The target is a predicted lipoprotein with a conserved Yx(FWY)xxD motif, from Rhodococcus.

Target sequence: MKKRTLLAQTVGLGAALVLLSGCGSDTAAQDAQSNSPAPKASAAPASPTPSDAAPVAQLGATSTALGDVVTDAAGYTLYWFTQDTPTTSACVGQCATIWPPTLGAPKAADGTDLPGTLGTVTRPDGGAQQAVYDGRPLYRFAKDDAPGQTNGEGVKGQWHVALVTPAPTAPAAGQ

Starting minibinder: SFANRFANEFIRAYLKSDDDEYEREYLRENLRILIRAGKREIAREIVRLLIELFEMLDGYSERIDEFERFLKEVLKEL

A model of the two together, with the target as the first chain:
């Protein structure tokens, strides 16, 4: 059992902490005169620049009662959203809190056979690249707590596991 | 914003919890702290954001639907 710190205390200054209002209104600022010799600030040396390599989303596969599903590198089931298209992701903002997008260019993990087409879509809520499998942008589901769970299937009739080989659409499915 | 961060952290923890009474008390205590600090509008925003998040799970389980109803009642009091 984990005890959680009351988050409002970090803003509302609970417990007699008025730290935010004490953000140093002390204007005893002085200074400066000028012309001081340059202090030796230890310059941060050239830190390695952030990696310029595009992120990669390694995709796996696992068997479930719903068929073989696409997973992320940790083995968590990935899902698609019925309102998405191959070029747009409609689950943004708070939707993405419940359905975190799988970020990065997709690549099949070693030993995984993924016959579907891999691609990316640029997210409208920040420009990150989201992995796409068979024309469907991929997401996790926040209520899946372990690999192999498929708790997101059928949520609101709009969320479905990403099958490794999707069943063909029946000819009678409203063409 | 603080309200978005709070709401997101709350629902992530809530979805891993099985103790709804604890989660209700945790939320009430945080809202009370905000109100006592003069931040009632932030408290309202948190509850509205939580309602939006829980509505994305409408029908997922009775537990979640019942918590959504609790959030709506809390909003009426703010």

Every structure and every change in binding described here is predicted by computation, and none has been measured.

The first mutant is N8L, in the binder's helix 1, where N8 hydrogen bonds to target T97 and rests against it. Predicted affinity falls sharply, and the starting design remains the running best. No reliable binding pose emerges. Leucine's side chain cannot hydrogen bond, so the loss of a polar partner for T97 is a likely cause.

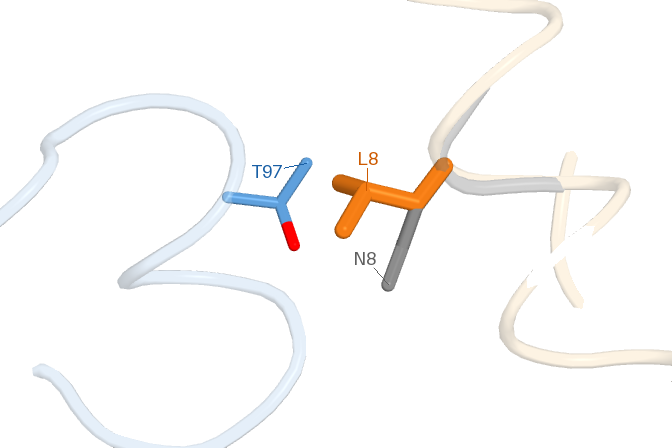
N8L laid onto the earlier pose beside target T97, with the old side chain gray, the new one orange and target residues blue. These views use one predicted model apiece and draw its polar contacts as dashes; only those that persist from model to model count as bonds in the text.

Next comes E23Q/L34F/Y60N. In helix 2, E23 forms a salt bridge with target R4 and L34 lies against target A8, while loop residue Y60 contacts target F141, K143, N151 and V155. The combination is predicted to weaken binding greatly and is dropped. The binder cannot be placed with confidence. Neutralizing the salt bridge may contribute, but the swaps cannot be judged separately.

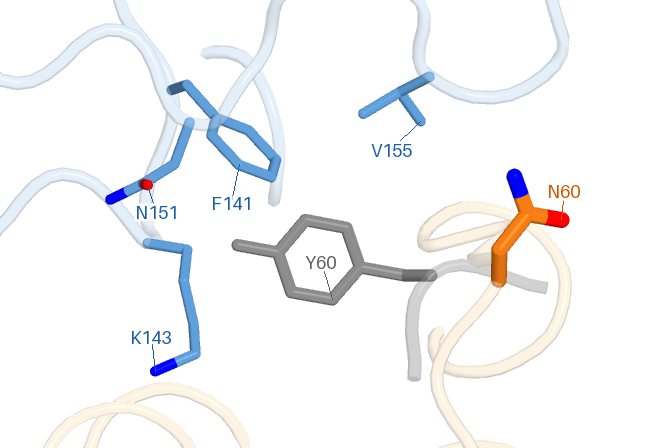
Y60N laid onto the earlier pose, with target F141, K143, N151 and V155.

L49N replaces a helix 3 leucine that only grazes target Q94. Predicted affinity is about unchanged, so the swap is not kept. The asparagine also just brushes Q94, which suggests that neither side chain contributes much in this setting.

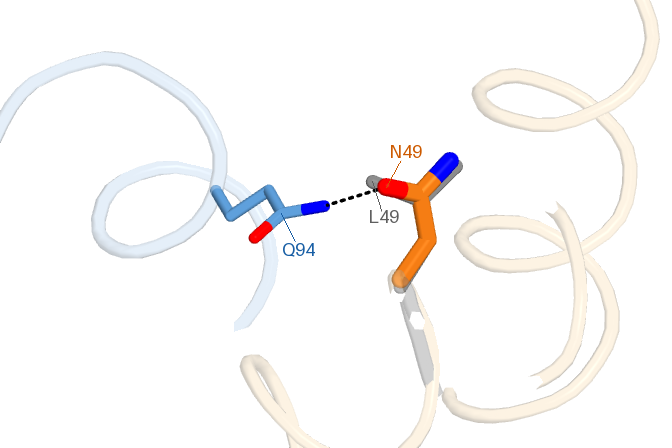
L49N beside target Q94.

Y22E/Y60T removes two tyrosines: Y22 in helix 2, lightly touching target K2 and R4, and Y60, lying against target F141, K143, N151 and V155. Predicted affinity rises, and this becomes the running best. T60 hydrogen bonds to K143 and retains contact with V155, while E22 only skims K2. Binder M56 gains packing with target I98, and binder L57 with K143. Binder L15 loses its backbone hydrogen bond to that lysine, but binder R63 no longer holds a repelling positive charge near it. A better arrangement around K143 plausibly explains the gain, although Y22E may share the credit.

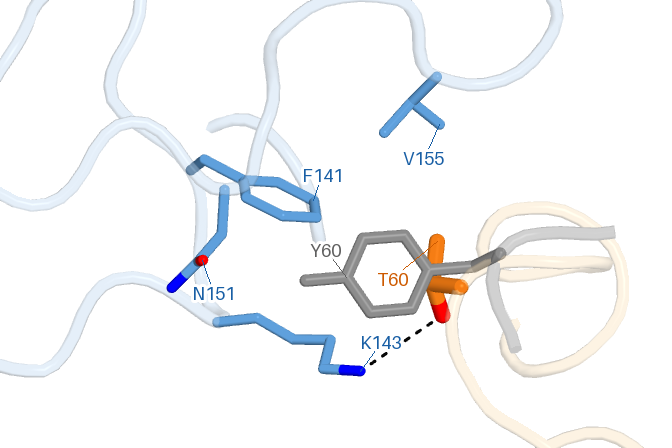
Y60T among target F141, K143, N151 and V155.

In N4L/D19W, helix 1 gives up an asparagine that hydrogen bonds to target Q94, and a loop gives up an aspartate with no lasting target contact. Binding is predicted to be far weaker, and neither swap is kept. There is no dependable pose to inspect. Losing the bond to Q94 could be responsible, as could a bulky tryptophan disturbing the loop.

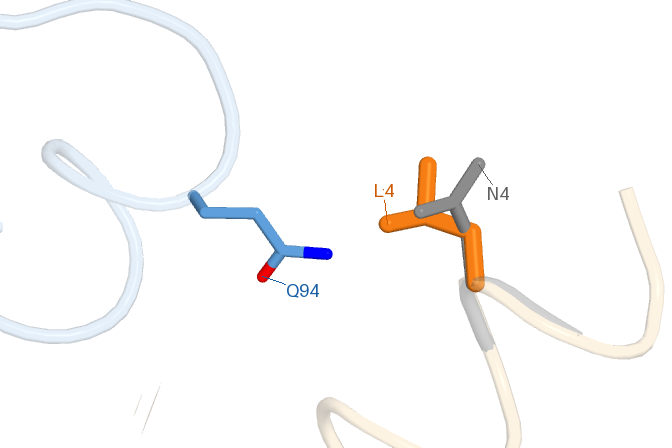
N4L laid onto the earlier pose, next to target Q94.

K16W/E22Y/L57M spans three helices. K16 has no consistent target partner, E22 skims target K2, and L57 nestles against target I98, F141 and K143. Predicted affinity drops steeply, leaving the running best in place. The mutant's pose is uncertain. Flexible methionine may fit this patch less well than branched leucine, but the added tryptophan and restored tyrosine are also suspects.

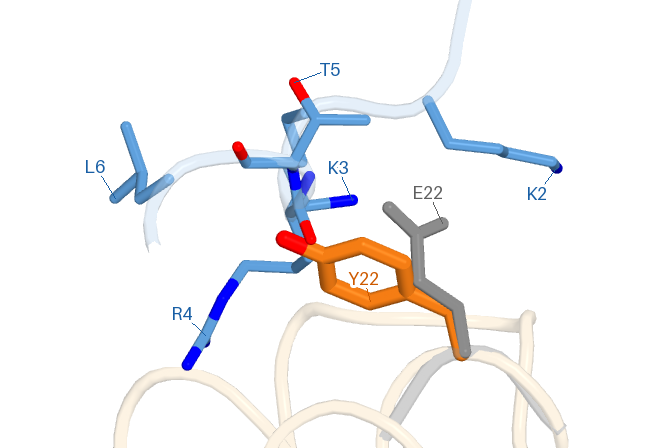
E22Y laid onto the earlier pose, with target K2, K3, R4, T5 and L6.

E52N changes a helix 3 glutamate that makes only glancing contact with target Q94. The swap is predicted to strengthen binding and joins the running best. N52 both packs against Q94 and hydrogen bonds to it. A shorter, neutral amide that can donate as well as accept hydrogen bonds probably suits this glutamine better than the carboxylate does.

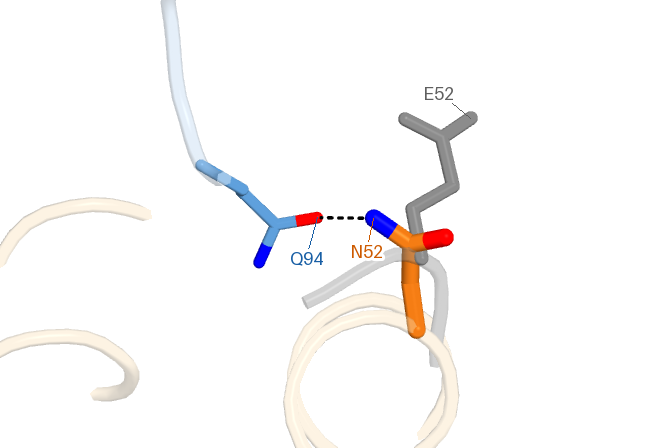
E52N beside target Q94.

N4E/L49N/D58E follows. In the running best, N4 now has no steady partner, L49 lies against target Q94 with a backbone hydrogen bond to it, and loop residue D58 brushes target K156. Predicted affinity rises, and all three swaps are carried forward. The binder shifts: E4 packs against Q94, N49 packs and hydrogen bonds there, and binder N8 gains a hydrogen bond to the same glutamine. E58 makes no persistent contact, and binder N30 and L34 release target A8. The polar network around Q94 seems to outweigh that loss. Since L49N alone made no difference earlier, any benefit from it probably depends on N52 or the accompanying swaps.

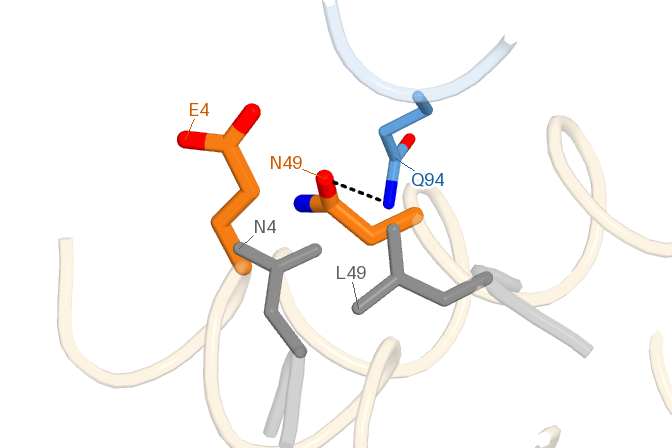
L49N and N4E around target Q94.

L53S alters a helix 3 leucine seated against target Q94, T97 and I98. A large fall in predicted affinity rules it out. Serine scarcely reaches Q94 and I98, and the pose moves. Binder R12 picks up T97, but E4's packing and N8's hydrogen bond with Q94 disappear, as does binder L15's contact with target A142. Leucine's nonpolar bulk likely holds the binder where those contacts can form.

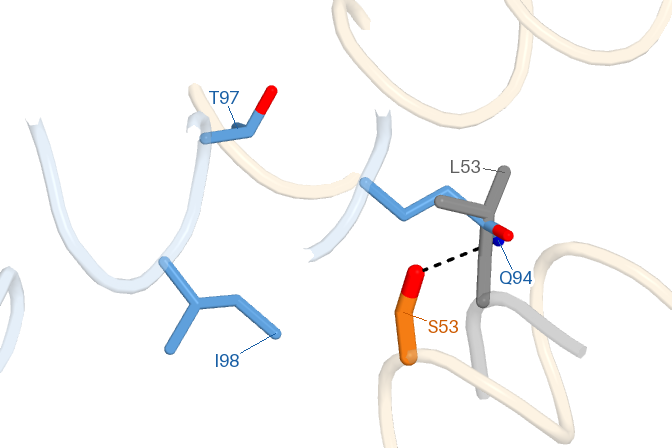
L53S with target Q94, T97 and I98.

I64W puts tryptophan in helix 4, where isoleucine is just within reach of target K143. It is predicted to weaken binding severely and is set aside. W64 does pack against K143, and in the shifted pose binder I11 meets target I98, R12 meets target T97, and L15 regains its backbone bond to K143. However, E4's packing and N52's hydrogen bond with target Q94 are lost, along with L15's contact with target A142. The large ring may lever the binder out of a more favorable position.

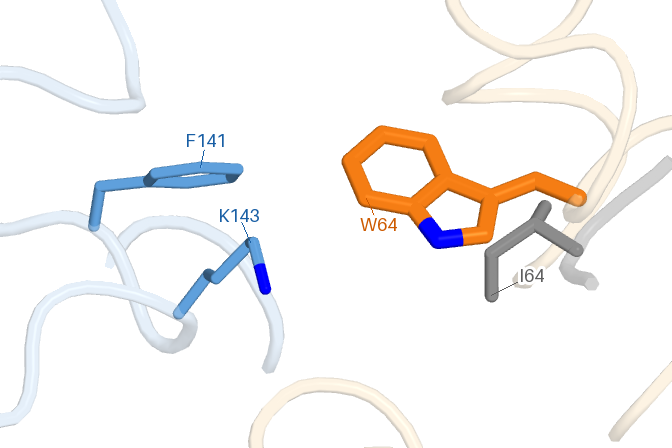
I64W near target F141 and K143.

E22K reverses the charge of a helix 2 residue that lightly touches target K2 and K3. Predicted binding stays about level, and the running best keeps E22. K22 finds no stable contact, while binder A13 comes to rest against target R4. Charge at position 22 appears to matter little, hinting that the earlier gain from Y22E/Y60T owes little to the added negative charge.

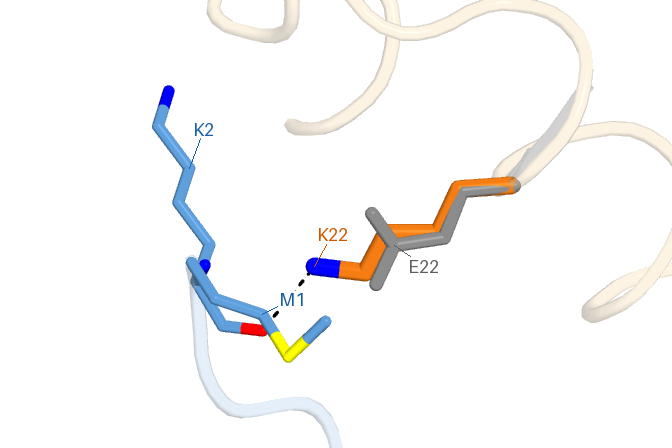
E22K near target M1 and K2, with the old binder laid onto the new pose.

E9R/E23K/N49D changes three charges. E9 in helix 1 has no regular target contact, E23 pairs with target R4, and N49 packs and hydrogen bonds with target Q94. Predicted affinity falls a long way, and the mutant is discarded. Neither R9 nor K23 engages the target, and D49 hardly meets Q94. As the pose shifts, E4's packing and the hydrogen bonds from N8 and N52 to Q94 also vanish. The broken salt bridge and disrupted polar network are both plausible causes.

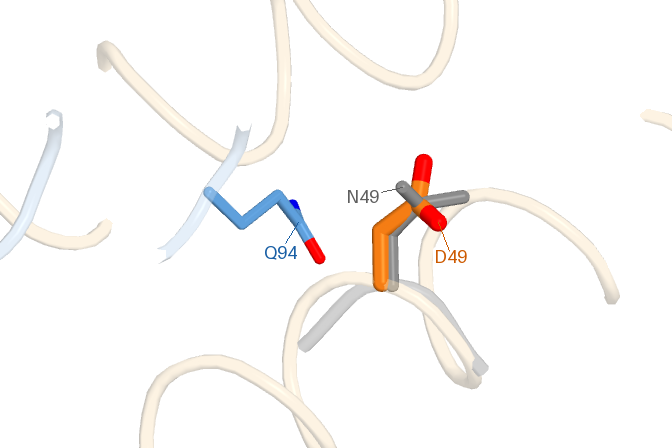
N49D beside target Q94.

L53Q exchanges the leucine against target Q94, T97 and I98 for glutamine. Predicted binding is much weaker, so leucine stays. No trustworthy pose results. Glutamine is much closer to leucine in size than serine is, so the two results together suggest that this position needs hydrophobic character.

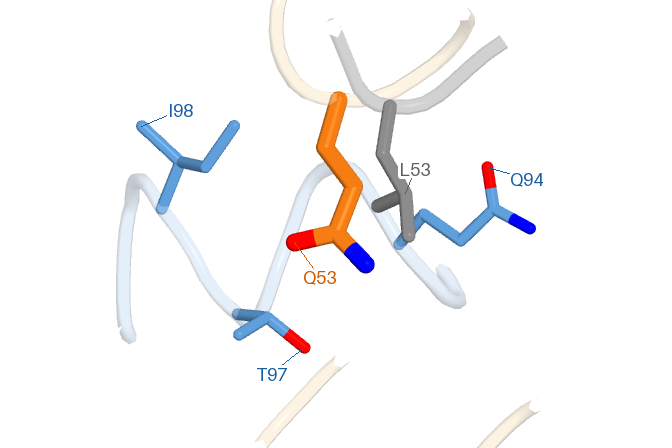
L53Q with target Q94, T97 and I98.

In A13E/M56S/T60Y, helix 1 residue A13 starts out grazing target R4, helix 3 residue M56 covers target Q94, C95 and I98, and T60 hydrogen bonds to target K143 and touches V155. Together the swaps are predicted to weaken binding greatly, and none is retained. The binder's placement is unresolved. Losing methionine's packing and threonine's hydrogen bond could both hurt, though an effect of A13E cannot be excluded.

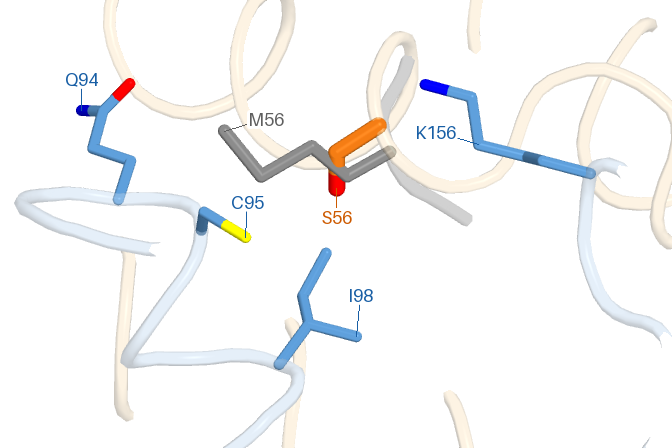
M56S with target Q94, C95, I98 and K156.

Y14W/I64Y enlarges helix 1 residue Y14, which has no sustained target contact, and I64, which brushes target K143. Predicted affinity falls heavily, and the running best stands. Without a credible pose, contacts cannot explain the result. Taken with I64W, it suggests that position 64 accommodates aromatic rings poorly, although Y14W may also interfere.

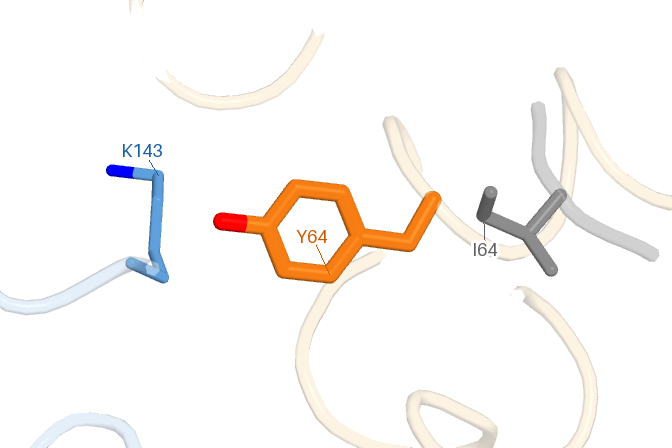
I64Y beside target K143.

The best design overall carries N4E/Y22E/L49N/E52N/D58E/Y60T. It has a confidently modelled interface and is predicted to bind far more strongly than the start.

Final sequence: SFAERFANEFIRAYLKSDDDEEEREYLRENLRILIRAGKREIAREIVRNLINLFEMLEGTSERIDEFERFLKEVLKEL

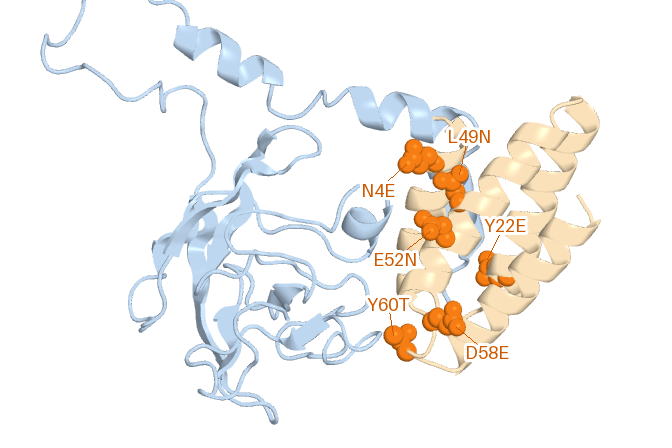
The whole final complex, with the target pale blue, the binder pale orange and side chains that differ from the start as orange spheres.

Against this target, the predictions favor a nonpolar center bordered by polar partners. Binder L53, M56 and L57 cover target I98 and its neighbors Q94, C95, T97 and F141, with the clearest evidence for leucine at 53. Around Q94, they favor asparagines at binder positions 8, 49 and 52 for hydrogen bonding, with E4 packed alongside. Target K143 is met by the small hydroxyl side chains of binder T60 and S61 and by packing from L15 and L57. An acid at binder position 23 pairs with target R4, though it is never changed alone. Binder F2 and I33, against target L17 and L13, and E55, with its backbone bond to target K156, remain untested.

The predictions argue against polar residues at 53, leucine at 8, aromatic bulk at 64, and new contacts gained at the expense of the network around target Q94.